# Engineering a nanobody against an HTH tetR-type domain-containing protein

The target was an HTH tetR-type domain-containing protein: MTDSPRGAARTEAIMRATLELGAEIGYAKLSIEAIAARAGAGKHTVYRRWPSKGALLMDSLLHLHRSSLDYPDTGDIVADLRTQIHAAVDLLGNPPFGPLYRALIGEAQHDPALAEALNERFIAPQTEMTLARLRTARDQGLLSPSLDLDLAMAVLSGPLYFRFLITREPLTHEYVDRLLQSLFDGMGAR

The starting nanobody, numbered sequentially rather than by an antibody scheme, was: EVQLVESGGGQVETGGSLRLSCQASGSLSDFLFMAWFRQRPGKEREFVATILSASGGTTYGSSVKGRFTISRDNAKSTVYLQMNSLKPEDTAVYYCYAFEFGGFSWGQGTQVTVSS

Here is the predicted structure of the unmutated complex.
Amino acid sequence: MTDSPRGAARTEAIMRATLELGAEIGYAKLSIEAIAARAGAGKHTVYRRWPSKGALLMDSLLHLHRSSLDYPDTGDIVADLRTQIHAAVDLLGNPPFGPLYRALIGEAQHDPALAEALNERFIAPQTEMTLARLRTARDQGLLSPSLDLDLAMAVLSGPLYFRFLITREPLTHEYVDRLLQSLFDGMGAR
Amino acid sequence: EVQLVESGGGQVETGGSLRLSCQASGSLSDFLFMAWFRQRPGKEREFVATILSASGGTTYGSSVKGRFTISRDNAKSTVYLQMNSLKPEDTAVYYCYAFEFGGFSWGQGTQVTVSS
Repeated sequence: MTDSPRGAARTEAIMRATLELGAEIGYAKLSIEAIAARAGAGKHTVYRRWPSKGALLMDSLLHLHRSSLDYPDTGDIVADLRTQIHAAVDLLGNPPFGPLYRALIGEAQHDPALAEALNERFIAPQTEMTLARLRTARDQGLLSPSLDLDLAMAVLSGPLYFRFLITREPLTHEYVDRLLQSLFDGMGAR
Repeated sequence: EVQLVESGGGQVETGGSLRLSCQASGSLSDFLFMAWFRQRPGKEREFVATILSASGGTTYGSSVKGRFTISRDNAKSTVYLQMNSLKPEDTAVYYCYAFEFGGFSWGQGTQVTVSS
């Protein structure tokens, strides 16, 4: 059975509380008990649906990301892709929620079920949306007709995650623009 | 659709102060957070400060921490950036940003120029 309208509103209130409290106190201090208190929800209700704070945070960030309306279709596929990635970087690469996304990825390294869920529910859907845009660019002759699109996706996304997780340098629109330029200049049809 | 209008930019000497304002067309409580970004000459837009709508909790970029303060006035639907001890490298266009689950908005920007 699908959630009722009241159930959906309750779920969103719990997710909002998770993001707000997480941004205030950090992932390490976050607890399901504190989230439930903030949301005005019973702690058993929260535990029943989310077995861990990592699972709850993942669903909260997924809800946050899905709420983005930044998938333009202007007829300029490169500009549209640029706009899409800029919006994601602004939201997930910066405070207040960027540190929570980084912490979730860290939690997933120690929790195989969370890692699988993160890939299936968060990473894979975003990958498919971006692959569709890259496929369109290839069909328009902006990328080599023989280009491996999975590799193109890795070239686009890998440096962003390396900077975000490893070097901890800021994610900027300029960096995204340089990556896109390198992709289309380096892998484009000659 | 929420509109954000920045004001309070201008020219100031090194060591001086300015206060920027960002007025939202709706209630600030409708957002998860608001933030300031800036774009320095020849650089891309970078994070400056953020304020959480529910708690008022704040976070700052390392280059401005201790000198800048983000605050709000919910009755006026306005977020502020108090900029103290200004340096020439703070010269930039400053942008207001607001986010809610249903989307985000950017302001048009306001110019701050810090002279030597």

Every structure and binding outcome described here was computed, and none comes from an experiment.

## The hydrophobic contacts of the CDR loops

The first mutant combined L32->Q in CDR1, A54->M in CDR2 and F99->Y in CDR3. In the starting design, which served as the reference, L32 lay against the target's R16, E20 and F97, A54 grazed its E20, and F99 rested on its L64 and L91. Predicted binding was far weaker. The mutant could not be placed reliably on the target. Adding polar groups at two hydrophobic contacts may have been costly, but the three changes could not be judged separately.

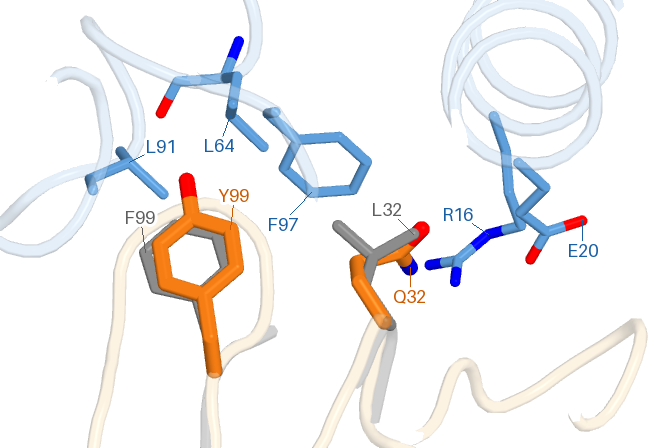
F99->Y and L32->Q, laid onto the earlier design's pose near target R16, E20, L64, L91 and F97, with old side chains gray, new ones orange and target residues blue. These views use one predicted model apiece and draw its polar contacts as dashes; the text follows the consensus of the predictions, so the two can differ.

The next mutant carried F33->M in CDR1 with F101->S and G103->S in CDR3. F33 had contacted the target's P96 and F97, and G103 had brushed its S67. F101 had spread across target E12, R16, L19, H63 and L64, with a backbone hydrogen bond to S67. Together the changes made predicted binding much weaker, and no dependable pose emerged. Serine cannot cover the surface that a phenyl ring does, which makes position 101 a plausible, though unproven, cause.

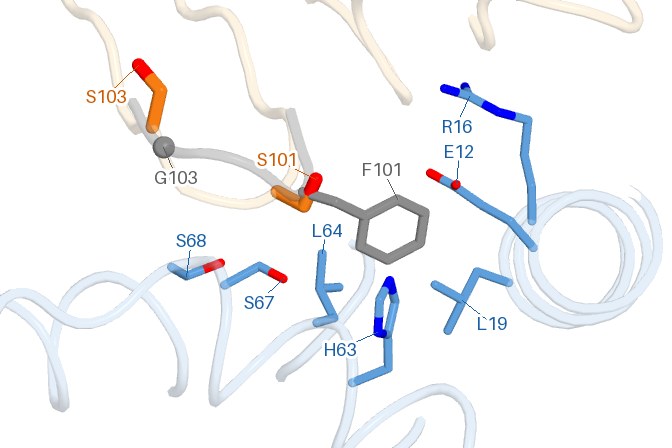
F101->S and G103->S beside target E12, R16, L19, H63, L64, S67 and S68.

Y97->H altered a single binder residue at the base of CDR3, where the tyrosine made only slight contact with the target's D90. The result was far weaker predicted binding, again without a trustworthy pose. So slight a contact does not explain the loss; the tyrosine may have been supporting the nanobody's own loop.

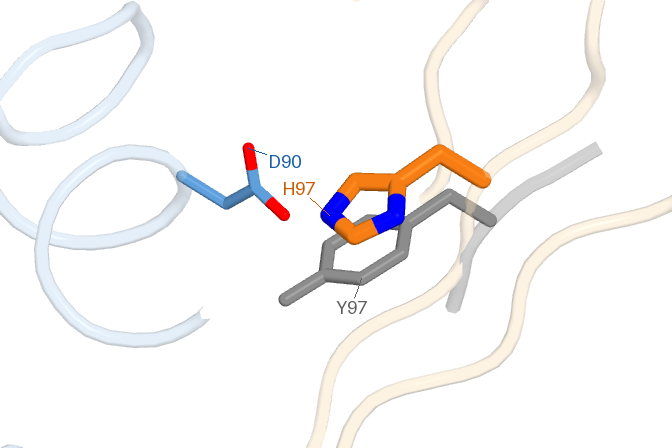
Y97->H next to target D90.

## Charged and polar partners of CDR3 and CDR2

E100->R reversed the charge of a CDR3 residue that had formed a salt bridge with the target's R16. Predicted binding became stronger, and this mutant became the reference. The backbone of R100 hydrogen-bonded to target S68. Elsewhere, the backbones of binder S29 and F31 bonded to R16 and binder L32 reached target L64, while F101 lost its bond to S67. Giving up the salt bridge may have freed R16 to engage CDR1.

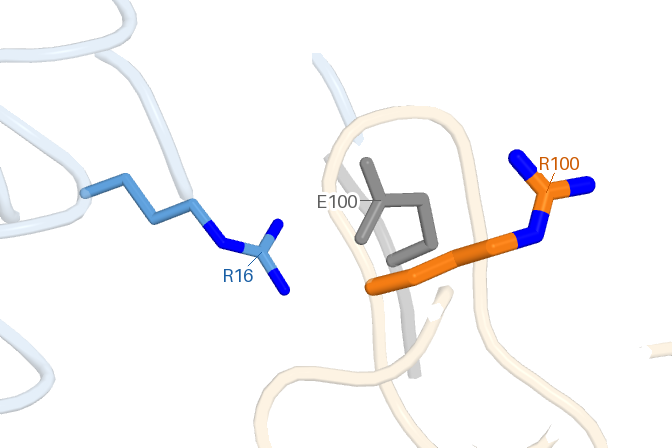
E100->R with target R16.

With R100 in place, G57->Y added a large side chain at a CDR2 position that had no steady contact with the target. This mutant was predicted to bind more strongly and took over as the reference. Y57 lay against target E24, binder L52 gained contact with E20, and binder W106 met H173. The CDR1 contacts gained with R100 disappeared. The ring probably supplied useful surface against the nonpolar stem of the glutamate.

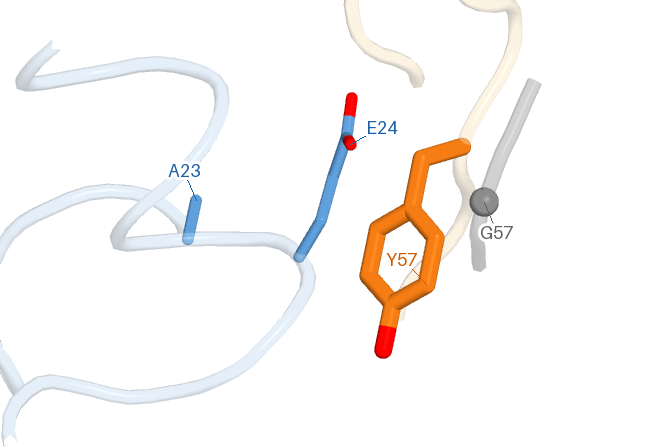
G57->Y beside target A23 and E24.

F99->Y was then tested alone, at a phenylalanine that now contacted the target's L64, S68 and L91. Predicted binding was essentially unchanged, so the reference stayed. The tyrosine kept those contacts and added hydrogen bonds to target S67 and the backbone of L64. These bonds may only have repaid the cost of taking the hydroxyl out of water. The result also suggested that the first mutant had suffered from its other changes, although the background differed.

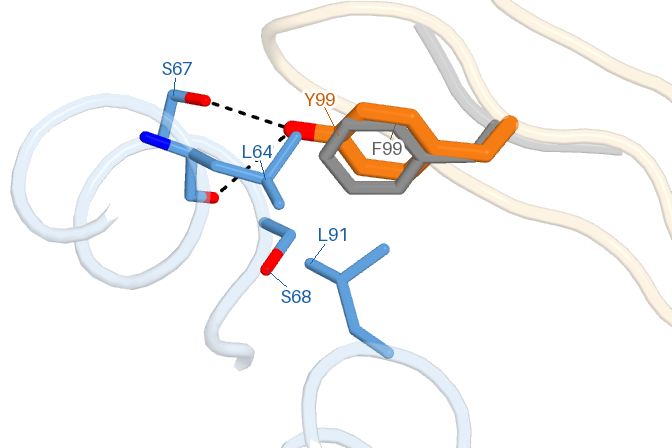
F99->Y among target L64, S67, S68 and L91.

Y97->K put a positive charge where the binder's tyrosine now rested against the target's D90. Predicted binding proved far weaker. K97 did form a salt bridge with D90, binder L32 reached target L64, and the backbone of G102 bonded to S67. However, binder F99 lost contact with L64 and S68, and W106 lost its hydrogen bond to D90. As histidine had also fared badly, the tyrosine probably helped to position its neighbors in a way that an extra charge pair could not replace.

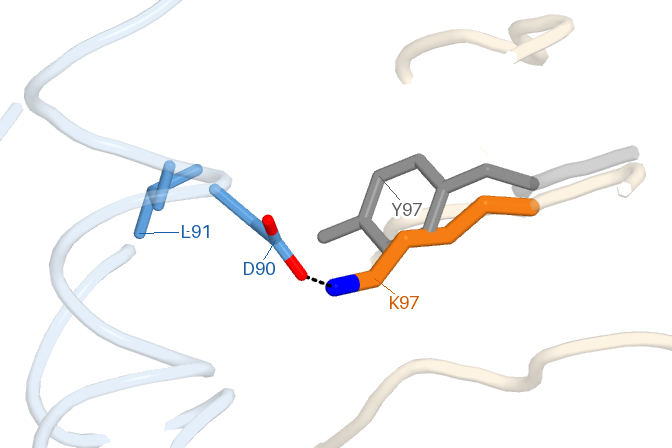
Y97->K near target D90 and L91.

## CDR1 and the surface around target P96 and F97

Another mutant joined F33->V, Y57->N and G102->N, one change in each loop. F33 had covered the target's L91, P96 and F97, Y57 had lain on its E24, and G102 had skimmed its S67. The combination gave much weaker predicted binding and no reliable placement. Removing two rings presumably cost hydrophobic surface, though no single change could be blamed.

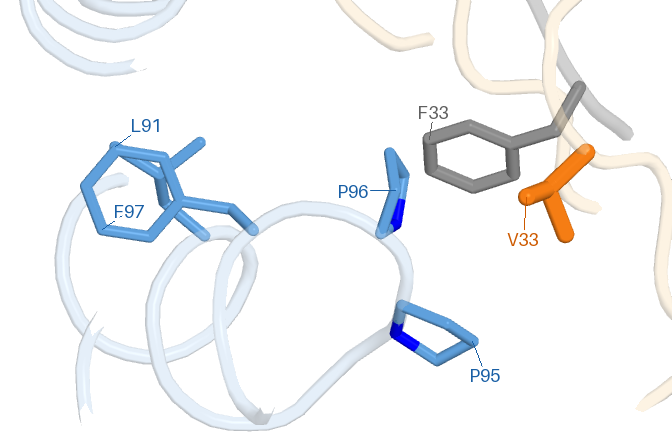
F33->V facing target L91, P95, P96 and F97.

L32->F enlarged the CDR1 side chain that sat against the target's R16 and F97. The mutant was predicted to bind more weakly. F32 instead contacted target L19, E20, L64 and P96, and the neighboring F33 lost target F97. In the framework, Q39 lost a hydrogen bond to target E174 and E44 lost a salt bridge with target R163. E44 bonded to the backbone of E174 but came close to its negative charge, and binder F47 met target N94. The ring seems to have been too bulky for the leucine's place, shifting the wider interface.

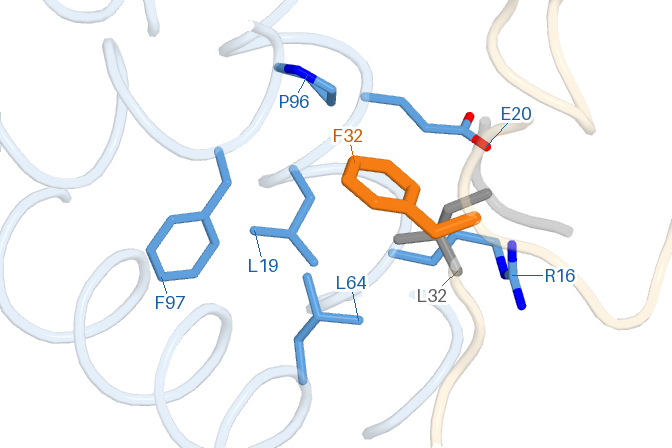
L32->F among target R16, L19, E20, L64, P96 and F97.

F33->M, T59->M and F101->Q were introduced together. F33 had contacted the target's L91, P96 and F97, T59 in CDR2 had lightly met its P95, and F101 had covered its E12, R16, H63, L64 and S67. Once more, predicted binding was far weaker and the pose could not be established. Like the second mutant, this one lacked both phenylalanines, which pointed to a need for at least one of them without showing which.

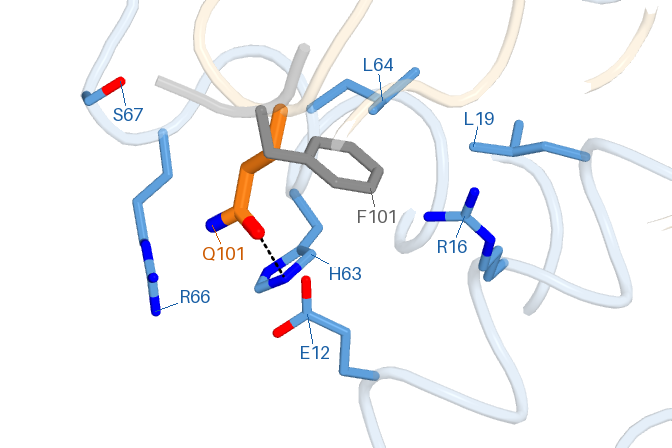
F101->Q near target E12, R16, L19, H63, L64, R66 and S67.

## The helical faces around target E20 and S67

The following mutant contained A54->S, F99->Q and G102->F. A54 and G102 had only grazed the target's E20 and S67, respectively, while F99 had contacted its L64, S68 and L91. Predicted binding hardly moved, and the reference was retained. S54 skimmed target E20 and R38, Q99 kept only L91, and F102 lay against E12 and H63. Binder F31 regained its backbone bond to R16, L32 reached L64, and F101 touched M15. Gains and losses may have canceled, or each change may have mattered little.

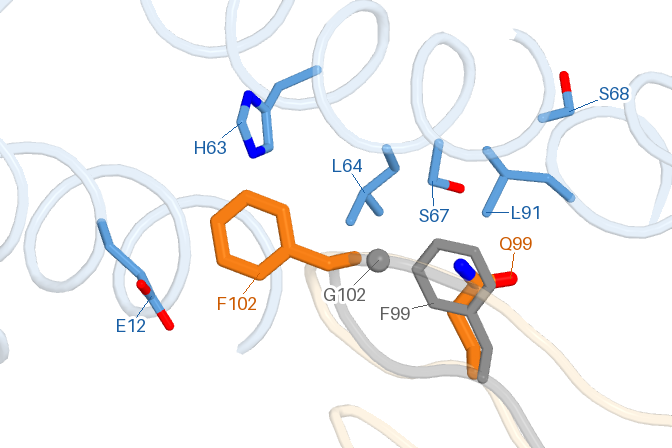
F99->Q and G102->F beside target E12, H63, L64, S67, S68 and L91.

F99->Q was also combined with L32->I and A54->G. In the reference, F99 met the target's L64, S68 and L91, L32 met its R16 and F97, and A54 was just within reach of its E20. Stronger predicted binding made this mutant the new reference, and all three changes were carried forward.

I32 kept the leucine's partners, the backbone of G54 hydrogen-bonded to target E20, and Q99 contacted L64 and L91 while bonding to S68. Binder F31 bonded to R16 and F101 touched M15. On the other hand, binder R45 lost a backbone bond to target E174, W106 left H173, and E44 sat near the like charge of E174. Glycine may have let CDR2 approach E20, and glutamine may have suited a site that is partly polar, but the benefit belonged to the set as a whole.

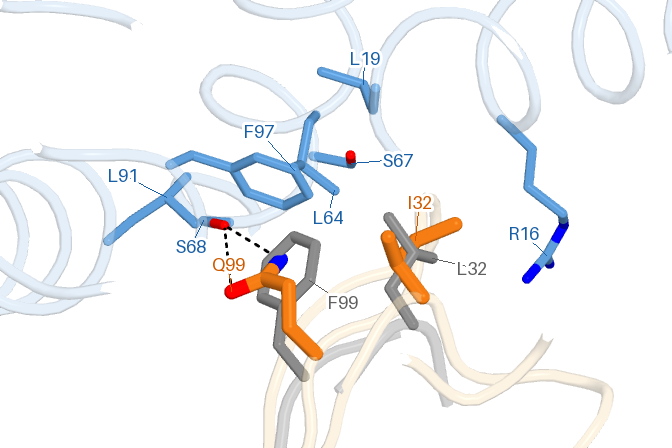
F99->Q and L32->I with target R16, L19, L64, S67, S68, L91 and F97.

G54->N restored a side chain where the glycine backbone had bonded to the target's E20. There was no appreciable difference in predicted binding, so the glycine stayed. N54 hydrogen-bonded to both R16 and E20 of the target, apparently trading one polar arrangement for another of similar worth.

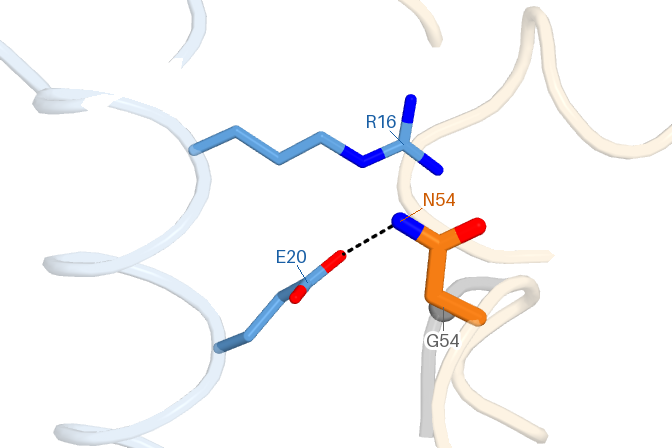
G54->N beside target R16 and E20.

G103->N replaced a CDR3 glycine that had brushed the target's S67 and S68. Predicted binding remained about the same, and the change was not kept. The backbone of N103 bonded to S67, and that of binder G102 bonded to S67 and to the backbone of L64. As with Y99, extra hydrogen bonds in this region brought no evident benefit, perhaps because they replaced bonds to water.

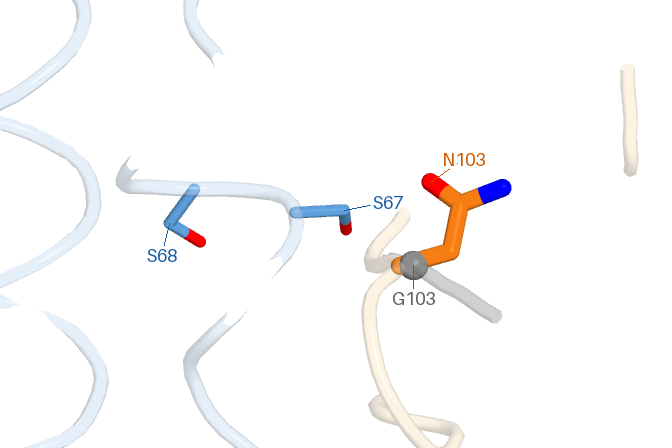
G103->N near target S67 and S68.

## CDR2 at target E24

Y57->F removed the hydroxyl from the binder ring lying on the target's E24. This left predicted binding much as it was, and the tyrosine was retained. F57 made the same contact, suggesting that the earlier gain had come from the ring rather than its hydroxyl.

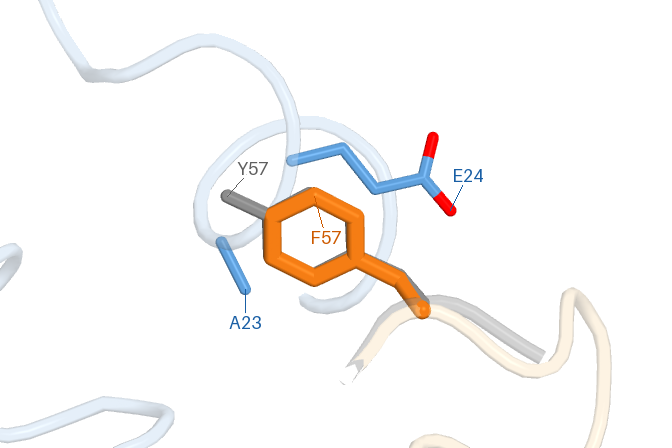
Y57->F next to target A23 and E24.

S55->E and Y57->Q in CDR2 were paired with F101->L in CDR3. S55 had hydrogen-bonded to the target's E24, and Y57 had rested on it. F101 had covered target E12, M15, R16, L19, H63 and L64, with a backbone bond to S67. The mutant was predicted to bind far more weakly.

E55 touched E24 without the hydrogen bond, while Q57 touched it and bonded to its backbone. L101 kept only E12, H63 and L64. Binder L52 moved from target E20 to A23, and E44 no longer lay close to E174. Adjacent negative charges at E24, the missing ring at 57 and the smaller side chain at 101 could each have contributed.

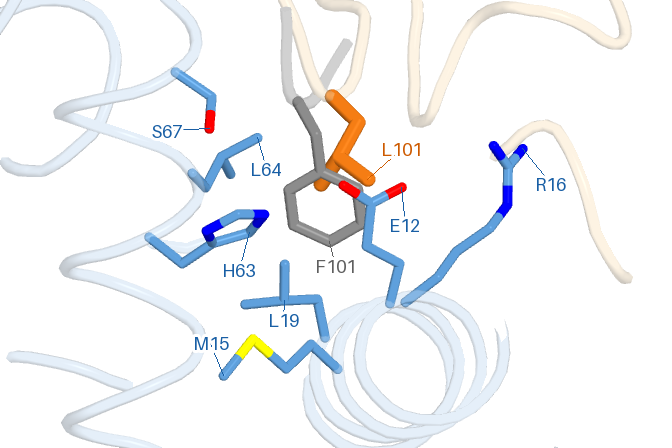
F101->L among target E12, M15, R16, L19, H63, L64 and S67.

## What the target wants from a binder

The best design carried L32->I, A54->G, G57->Y, F99->Q and E100->R. Its modeled interface was confident, and its predicted binding was far stronger than that of the starting nanobody.

Its sequence was: EVQLVESGGGQVETGGSLRLSCQASGSLSDFIFMAWFRQRPGKEREFVATILSGSGYTTYGSSVKGRFTISRDNAKSTVYLQMNSLKPEDTAVYYCYAQRFGGFSWGQGTQVTVSS

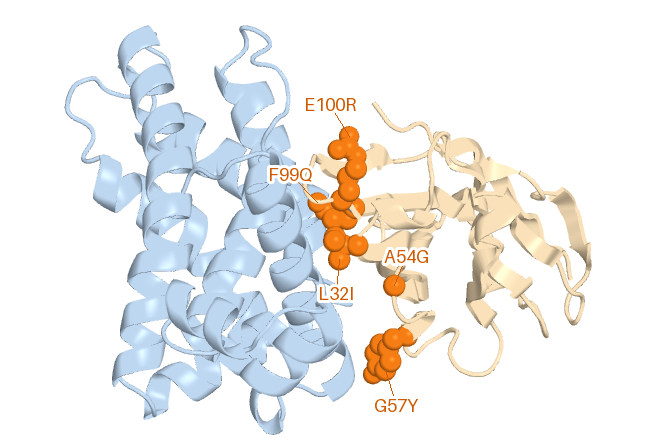
The whole final complex, with the target pale blue, the binder pale orange and side chains that differ from the start as orange spheres.

The predictions favored hydrophobic cover on two target surfaces. Binder F101 spanned the helical patch of E12, M15, R16, L19, H63 and L64, while F33, F47, T50, L52 and T59 together covered the region of L91 and P95 to F97. Every mutant lacking F33 or F101 had much weaker predicted binding, although neither was changed alone. Between these surfaces, binder position 32 suited leucine or isoleucine better than phenylalanine.

Near the target's acidic E20 and E24, the predictions favored an aromatic ring at binder position 57, with glycine or asparagine at 54, and the best design retained S55 as a hydrogen-bond partner. In CDR3 they favored tyrosine at 97 and arginine over glutamate at 100, while 99 accepted phenylalanine, tyrosine or glutamine.

They argued against histidine or lysine at 97, extra bulk at 32 and, less certainly, an acid facing target E24. They also gave no reason to add a salt bridge or hydrogen bond for its own sake, especially at the expense of an aromatic contact.